Q: The target is chloramphenicol phosphotransferase from Pseudomonadota: MIRKGRIIHLNGVGSAGKSSIAKALQQIAAGPWLHVQMDTFLEMLPLAWQDHPEAFAYETIMEEGKPSVRITGGPVGERLMQGMRDAIVALAAAGNDLIIDDVMIDQETKDAYAKALAGFEILRVGIHAPLELLEERERRRADRFPGTSRWQFGQVHRNMRYDLELDTSRMTAMECAEAIQRQFGL

The starting minibinder is: DPHLELIREAVAVLAREPMGPEARALFDDLDRRVRAGPEEPADLDLLIRMYIRTMMVAKQEREEEARRRQ

This is the structural model for those sequences.
């Protein structure tokens, strides 16, 4: 019987530093931990569908007098994201240790993960930074559309209970990884 | 328009990325439309979609170039 994999679930705004923490975790862990990223699944879409509103629709909105961009999933996007959650379960059930690098925007997504991962040993880690810093990081990157950090900031941590919360304005990625290692035993 | 300002900043950052011929053509069209400005609110959503397509095509061009070197 294959032992189930262990899970580190990183949740935070896209520019919060989750990928850097995941890479640092992989460097310090004794065995192989798989870095499961939302972006990897999004990039499975054909080019014609990457900007297609049936996959993901982008809406310009104003939040407290500031410009923001909301992203909503169309039918293709929703199937893809559910497929990602199903794949995560399959990987962990096969005995793979996972670092989930995700942005949990709405309550439905949070509930779906809670249900899907209930049978696994999991550390839930909230990755935080001040909004101004998140927006600054977002503006410097060509692989991010600006304005989404503001929308995500108001949503991603809502109704979450974490085992560990880390602030990337005060800690390096390696320091965050070391804190996770102490809490979870890598 | 505060959203147009966000898009303009994004286009300036994207402009510095390596681009192959397809990405450059998409970028030039996007840049022209951003400079002209949106005629209707729905045009902002189009600019966002054009940005995403340009970004992704540029990424694919870089990955294809890397594979050709193997």
């Amino acid at each position: 019987m294959i032992r189930k994999g262990r899970i580190i679930h990183l949740n935070g705004v896209g520019s919060a530093g989750k990928s850097s923490i995941a890479k640092a975790l992989q460097q310090i862990a004794a065995g192989p931990w798989l870095h499961v990223q939302m972006d990897t699944f999004l990039e499975m879409l054909p080019l014609a569908w990457q900007d297609h509103p049936e996959a993901f629709a982008y809406e310009t909105i104003m939040e407290e007098g500031k410009p923001s961009v909301r992203i909503t999933g169309g039918p293709v996007g929703e199937r893809l994201m559910q497929g990602m959650r199903d794949a995560i379960v399959a990987l962990a059930a096969a005995g793979n240790d996972l670092i989930i690098d995700d942005v949990m925007i709405d309550q439905e997504t949070k509930d779906a993960y809670a249900k899907a991962l209930a049978g696994f040993e999991i550390l839930r880690v909230g990755i935080h930074a001040p909004l101004e810093l998140l927006e600054e990081r977002e503006r410097r990157r060509a692989d991010r559309f600006p304005g989404t950090s503001r929308w995500q900031f108001g949503q991603v941590h809502r109704n979450m209970r974490y085992d560990l919360e880390l602030d990337t304005s005060r800690m390096t990625a390696m320091e965050c990884a070391e804190a996770i290692q102490r809490q979870f035993g890598l | 328009d505060p959203h147009l300002e966000l898009i303009r900043e994004a286009v300036a950052v994207l402009a510095r990325e390596p681009m192959g011929p397809e990405a450059r053509a998409l970028f030039d069209d996007l840049d022209r439309r951003v400079r002209a400005g949106p005629e209707e609110p729905a045009d902002l959503d189009l600019l966002i979609r054009m940005y995403i397509r340009t970004m992704m095509v540029a990424k694919q061009e870089r990955e294809e170039e890397a594979r050709r070197r193997q």

A: All structures and binding effects here are computed predictions, not measurements.

Q: In the binder's third helix, R49 hydrogen-bonds to the backbone of target D51 and touches P53, while Q60 touches target L47. Does the binder attach better after R49K/Q60S?

A: No, it is predicted to attach less well, so the start remains the reference, the best design so far. K49 forms a salt bridge with D51 but loses the backbone bond and P53; S60 still touches L47. Either mutation could be responsible.

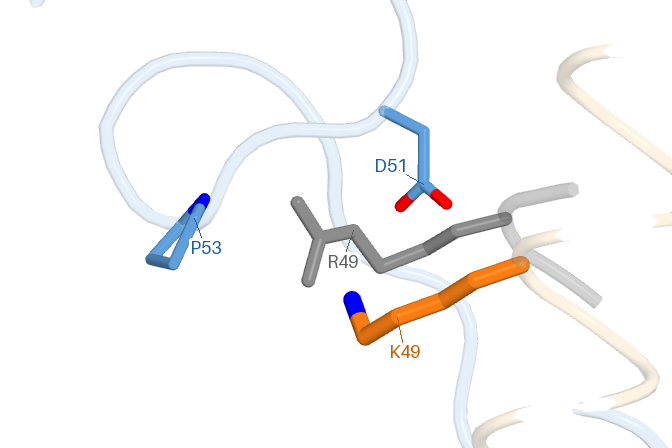
R49K beside target D51 and P53, with the old side chain gray, the new one orange and target residues blue. In every panel, a dashed line is a polar contact in that particular model; the text counts only contacts that most of the models share.

Q: Binder M56, in the same helix, rests against target E43 and Q50. Does M56R favour binding or disfavour it?

A: Favours it, in the model, and this becomes the reference. Arginine touches target L42 and Q50 and forms a salt bridge with E43, so its charge plausibly suits this spot.

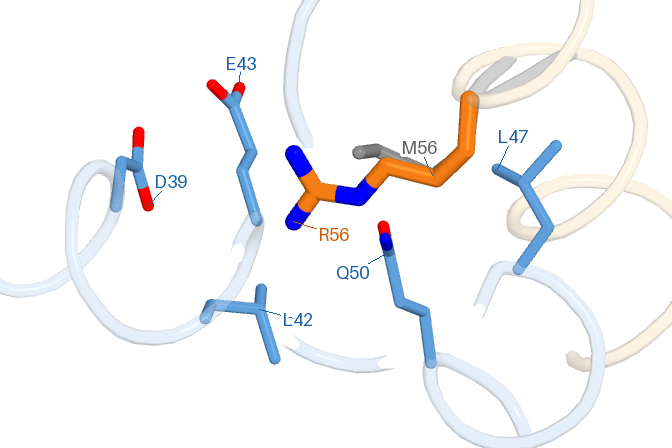
M56R beside target L42, E43 and Q50.

Q: Binder E9, in the first helix, grazes target R139. Would E9K be an upgrade?

A: No, a predicted downgrade. Lysine finds no lasting contact, and its positive charge may be unwelcome near the target's arginine.

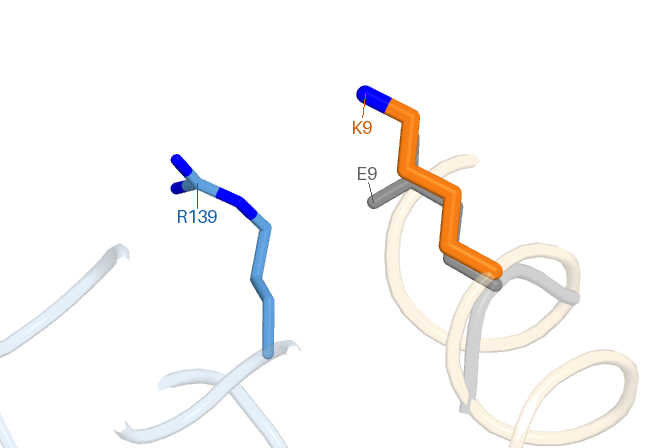
E9K beside target R139.

Q: Binder I52, in the third helix, lies against target D51 and Y58. Is attachment better after I52N?

A: No, it is modelled about as before, and the reference stays. Asparagine keeps both partners, suggesting that a polar side chain of similar size can serve here.

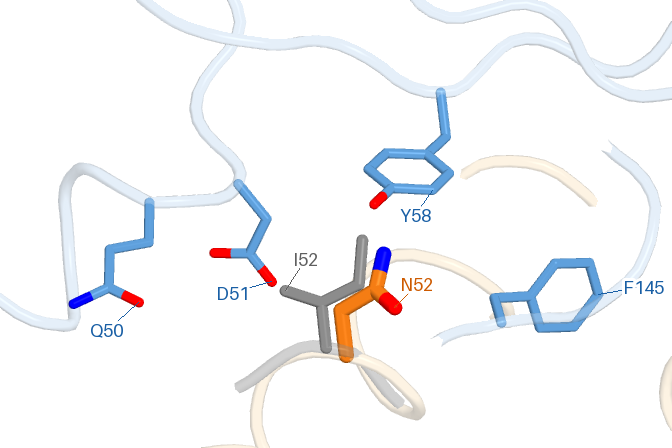
I52N beside target D51 and Y58.

Q: Binder R56 pairs with target E43 and touches L42 and Q50. Does R56T favour binding or disfavour it?

A: Neither, the prediction suggests, so R56 stays. Threonine loses the salt bridge but touches target L47 and Q50, while binder Y51 gains a hydrogen bond to target A142's backbone. These contacts may compensate.

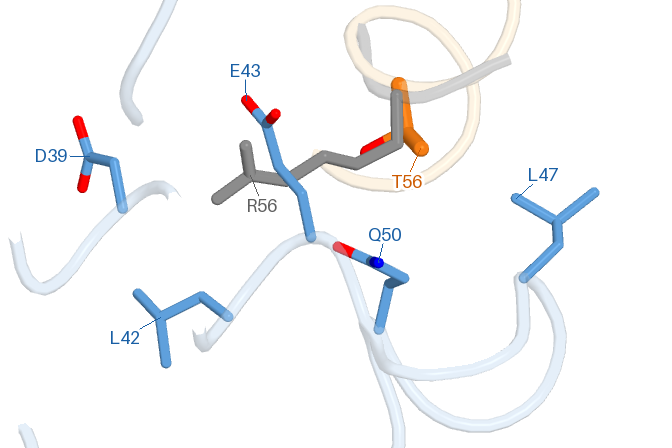
R56T beside target E43, L47 and Q50.

Q: Binder D45, in the third helix, brushes target Y58, E59 and T60. Suppose D45Q goes in: is that an upgrade?

A: No, more of a wash in the model, and it is not kept. Glutamine hydrogen-bonds to Y58's backbone, perhaps merely replacing a bond to water.

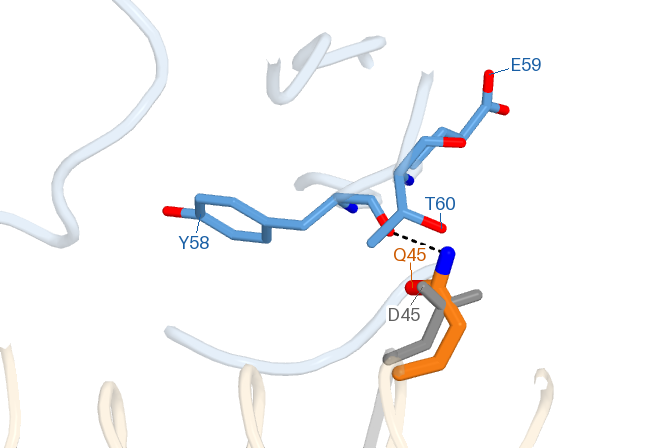
D45Q beside target Y58, E59 and T60.

Q: Binder P2 sits at the start of the first helix, against target M62 and P67. Does the binder attach better with P2K?

A: No, less well, by prediction. Lysine keeps P67 and hydrogen-bonds to target G65's backbone, but loses M62. A flexible, charged chain probably suits this nonpolar patch less than proline's ring does.

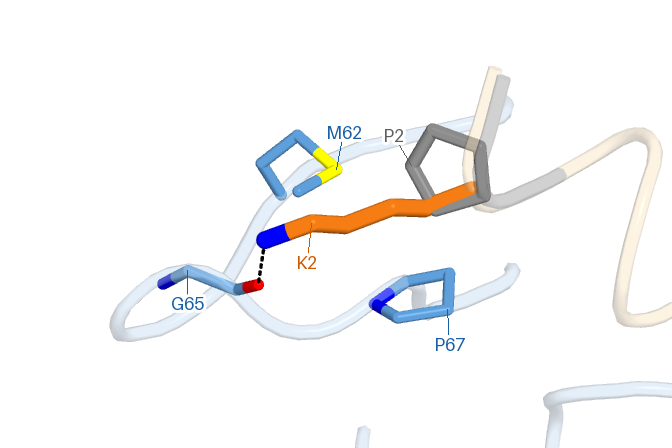
P2K beside target M62, G65 and P67.

Q: Does P2I, at that same contact with target M62 and P67, favour binding or disfavour it?

A: It is predicted to disfavour it. Isoleucine keeps both partners, but binder H3 loses its packing against target I61 and its bond to S68's backbone. Proline may help position its neighbour.

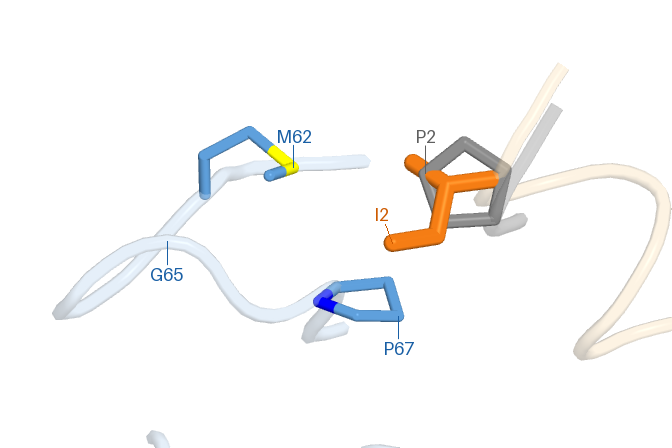
P2I beside target M62 and P67.

Q: Back at binder E9, which skims target R139, would E9S be an upgrade?

A: No, a computed wash, so E9 stays. Serine makes no stable contact. The negative charge seems dispensable, which suggests that lysine's trouble is the positive charge it adds.

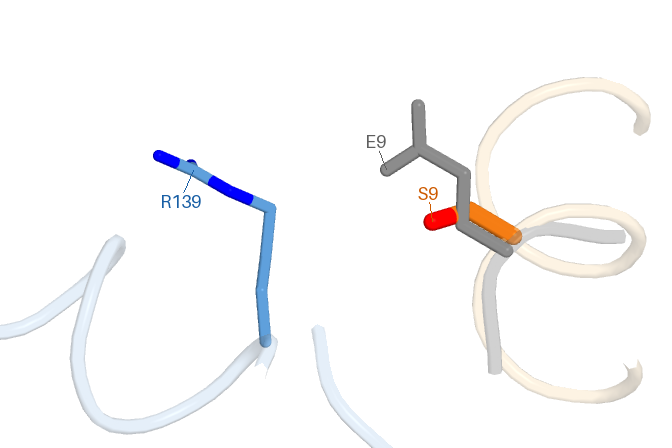
E9S beside target R139.

Q: In the reference, binder R49 holds target D51 by a salt bridge and a backbone hydrogen bond, and touches P53. Is attachment better after R49D?

A: No, it is predicted to be far worse. Aspartate hardly reaches D51, and binder I7, I48 and Y51 all lose target F145. Repulsion between the aspartates probably unsettles the wider interface.

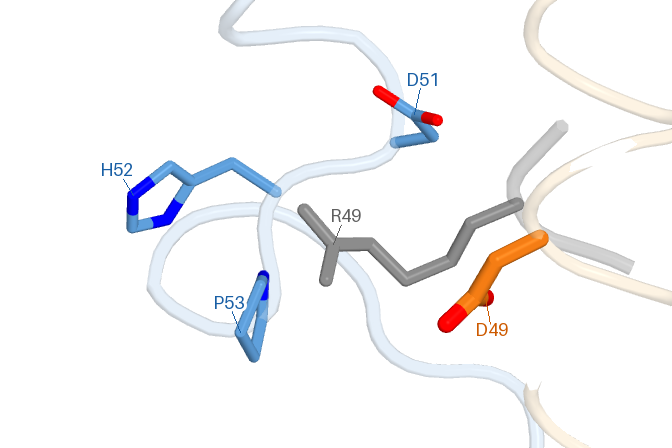
R49D beside target D51, H52 and P53.

Q: Binder G37, in a loop, has no regular target partner, and V57, in the third helix, grazes target L47. Does G37A/V57A favour binding or disfavour it?

A: Favours it, as modelled, and both mutations join the reference. A57 settles against L47, while A37 stays out of contact. Binder D45 gains hydrogen bonds to target T60, though some packing on target F145 is lost. A closer helix or a stiffer loop could explain the gain; neither mutation can be credited alone.

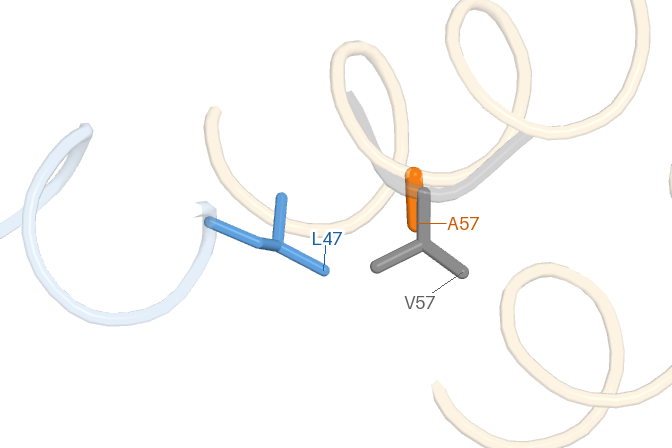
V57A beside target L47.

Q: Binder V13, in the first helix, meets target R141 and A142, while binder Q60 just reaches target L47. Would V13Y/Q60T be an upgrade?

A: No, a predicted downgrade. Tyrosine lies against target R139 and R140 instead, binder T60 has no lasting partner, and binder R49 loses its salt bridge to target D51. The ring may be too bulky, but the mutations' effects cannot be separated.

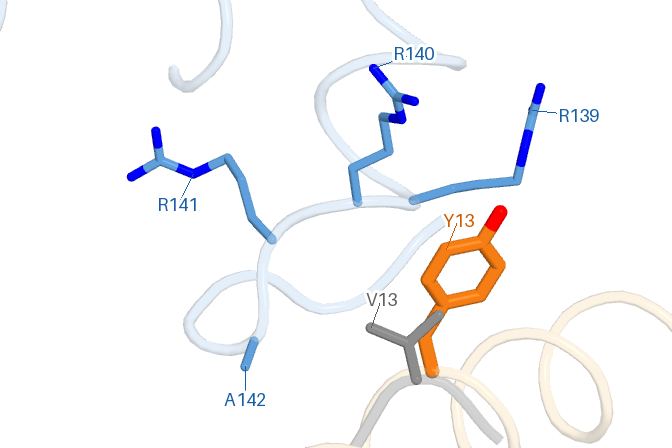
V13Y beside target R139, R140, R141 and A142.

Q: Binder M55, in the third helix, touches target A142, D143 and F145. Does the binder attach better after M55Q?

A: Yes, it is expected to attach better, making this the reference. Glutamine keeps only D143, while binder Y51 regains target F145 and binder L44 meets target T60. A polar amide may be a better neighbour for the charged D143.

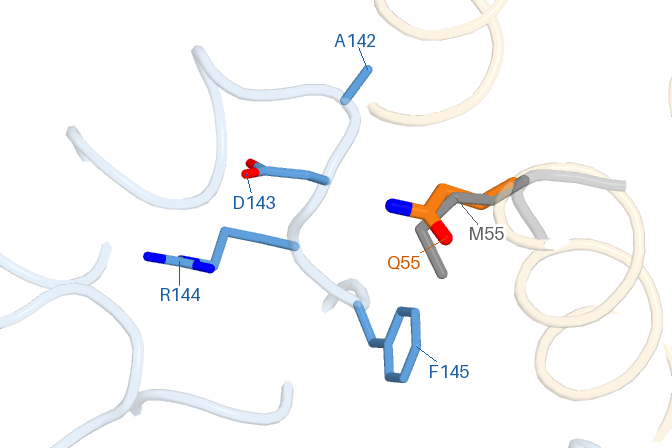
M55Q beside target A142, D143 and F145.

Q: Binder H3, in the first helix, nestles among target T60, I61, M62 and P67, hydrogen-bonding to the backbones of I61 and S68. Does H3F favour binding or disfavour it?

A: Strongly disfavours it, in the prediction. The binder shifts, phenylalanine lands on target P67 and P146, and binder P2 loses its partners. Phenylalanine lacks histidine's ring nitrogens, whose hydrogen bonds probably hold this end in place.

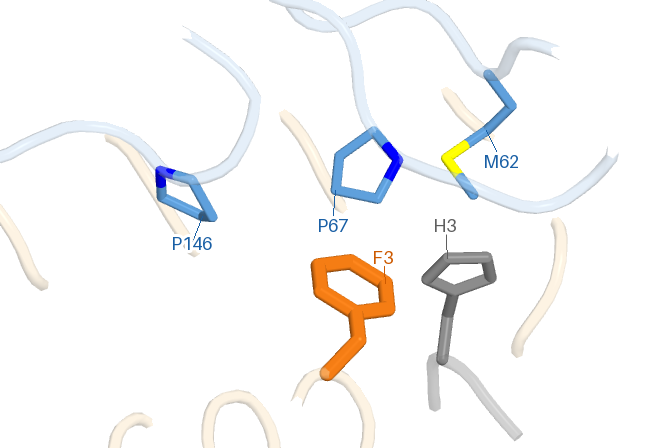
H3F beside target M62, P67 and P146, with the old binder laid onto the new pose.

Q: Binder R56 now forms salt bridges with target D39 and E43 and a hydrogen bond with Q50. Would R56T be an upgrade on this reference?

A: No, a large predicted downgrade. Threonine again touches target L47 and Q50, but replaces none of those bonds. The same mutation is neutral on the earlier reference, so its cost likely reflects the richer network arginine has here.

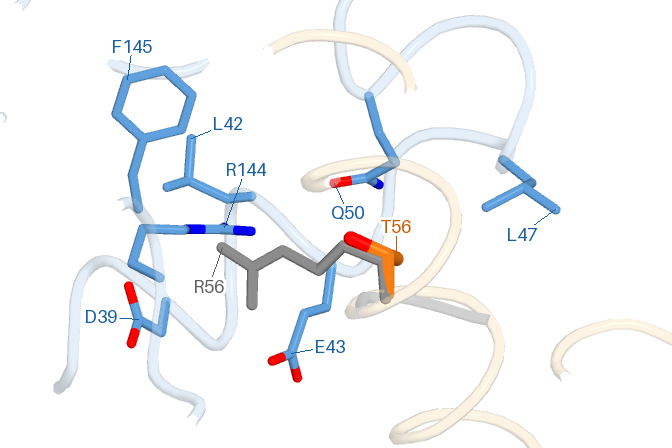
R56T beside target D39, E43, L47 and Q50.

Q: Binder E5, in the first helix, has no persistent target contact. Is attachment better after E5A?

A: No, it is computed to be worse. Alanine has no contact either, yet binder V13 loses target R141 and binder D45 loses its bonds to target T60. Local contacts do not explain why.

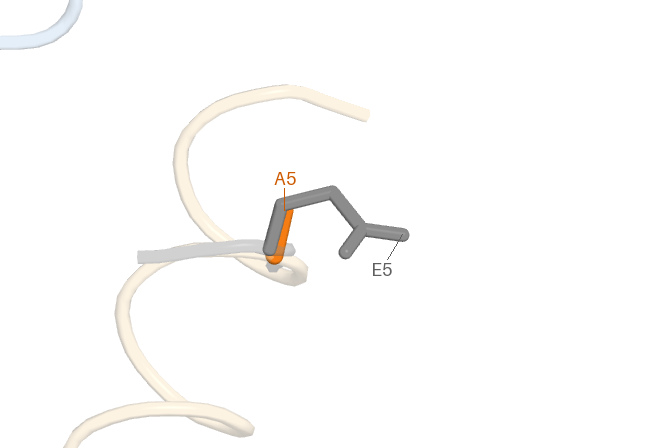
E5A, with no target residue close enough to be drawn.

Q: Binder P2 still rests on target M62 and P67. Does P2A favour binding or disfavour it?

A: The model has it heavily disfavoured. Alanine keeps only P67, and binder L44 loses target T60. With lysine and isoleucine also faring worse, proline's particular shape and rigidity seem to matter.

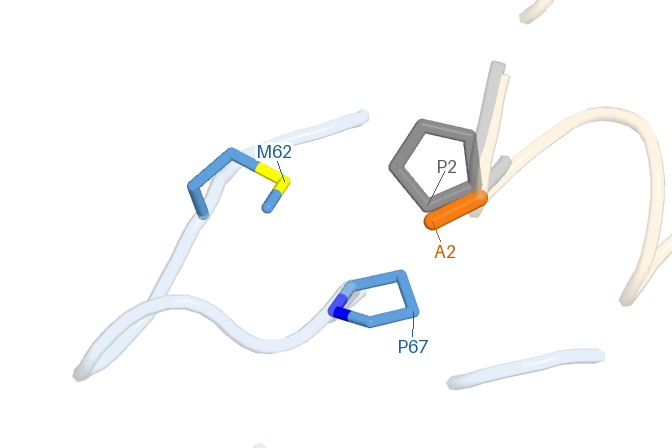
P2A beside target M62 and P67.

Q: Binder L6, in the first helix, contacts target P67 and P146. Suppose L6I goes in: is that an upgrade?

A: No, a predicted downgrade. Isoleucine touches the same prolines, so the contacts give no explanation. Its branching near the backbone may suit the helix less well.

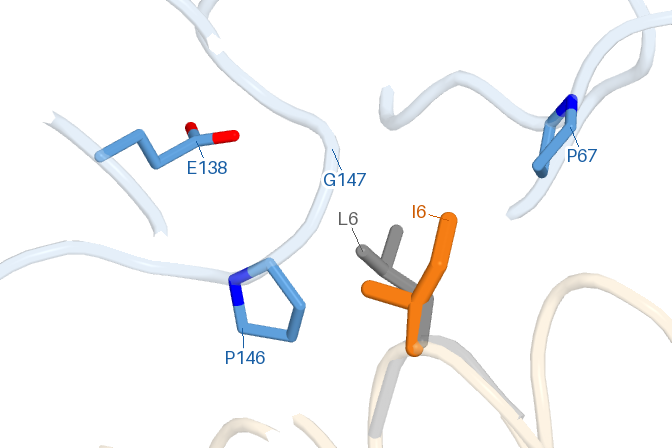
L6I beside target P67 and P146.

Q: Which design is best overall?

A: The one carrying G37A/M55Q/M56R/V57A, predicted to bind far better than the start, with a confidently modelled interface: DPHLELIREAVAVLAREPMGPEARALFDDLDRRVRAAPEEPADLDLLIRMYIRTQRAAKQEREEEARRRQ

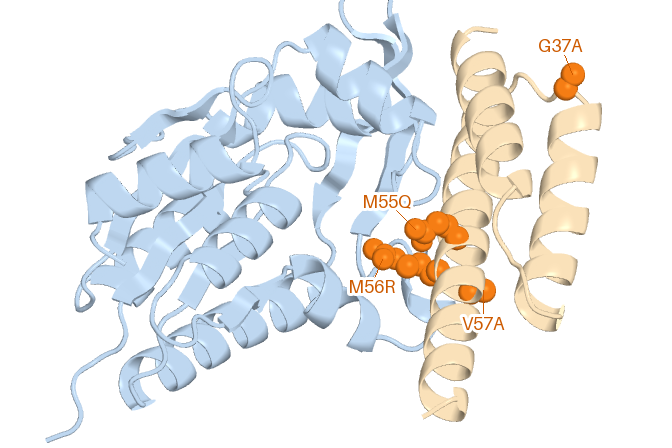
The whole final complex, with the target pale blue, the binder pale orange and side chains that differ from the start as orange spheres.

Q: What does this target want from a binder?

A: In the binder's first helix, the predictions favour proline at 2 against target M62 and P67, histidine at 3 bonding to the backbones of target I61 and S68, and leucine at 6 against target P67 and P146.

In the third helix, they favour arginines facing the target's acids: 49 at D51, and 56 at D39 and E43, especially in the final setting. Glutamine is preferred to methionine at 55, beside target D143. Alanines at 37 and 57 help as a pair, while 45 tolerates glutamine and 52 asparagine.

The predictions argue most strongly against an acid at binder position 49, phenylalanine at 3, alanine at 2, and threonine at 56 once arginine's network has formed. They also discourage lysine or isoleucine at 2, isoleucine at 6, lysine at 9, the pairs R49K/Q60S and V13Y/Q60T, and E5A, even though E5 makes no lasting contact with the target.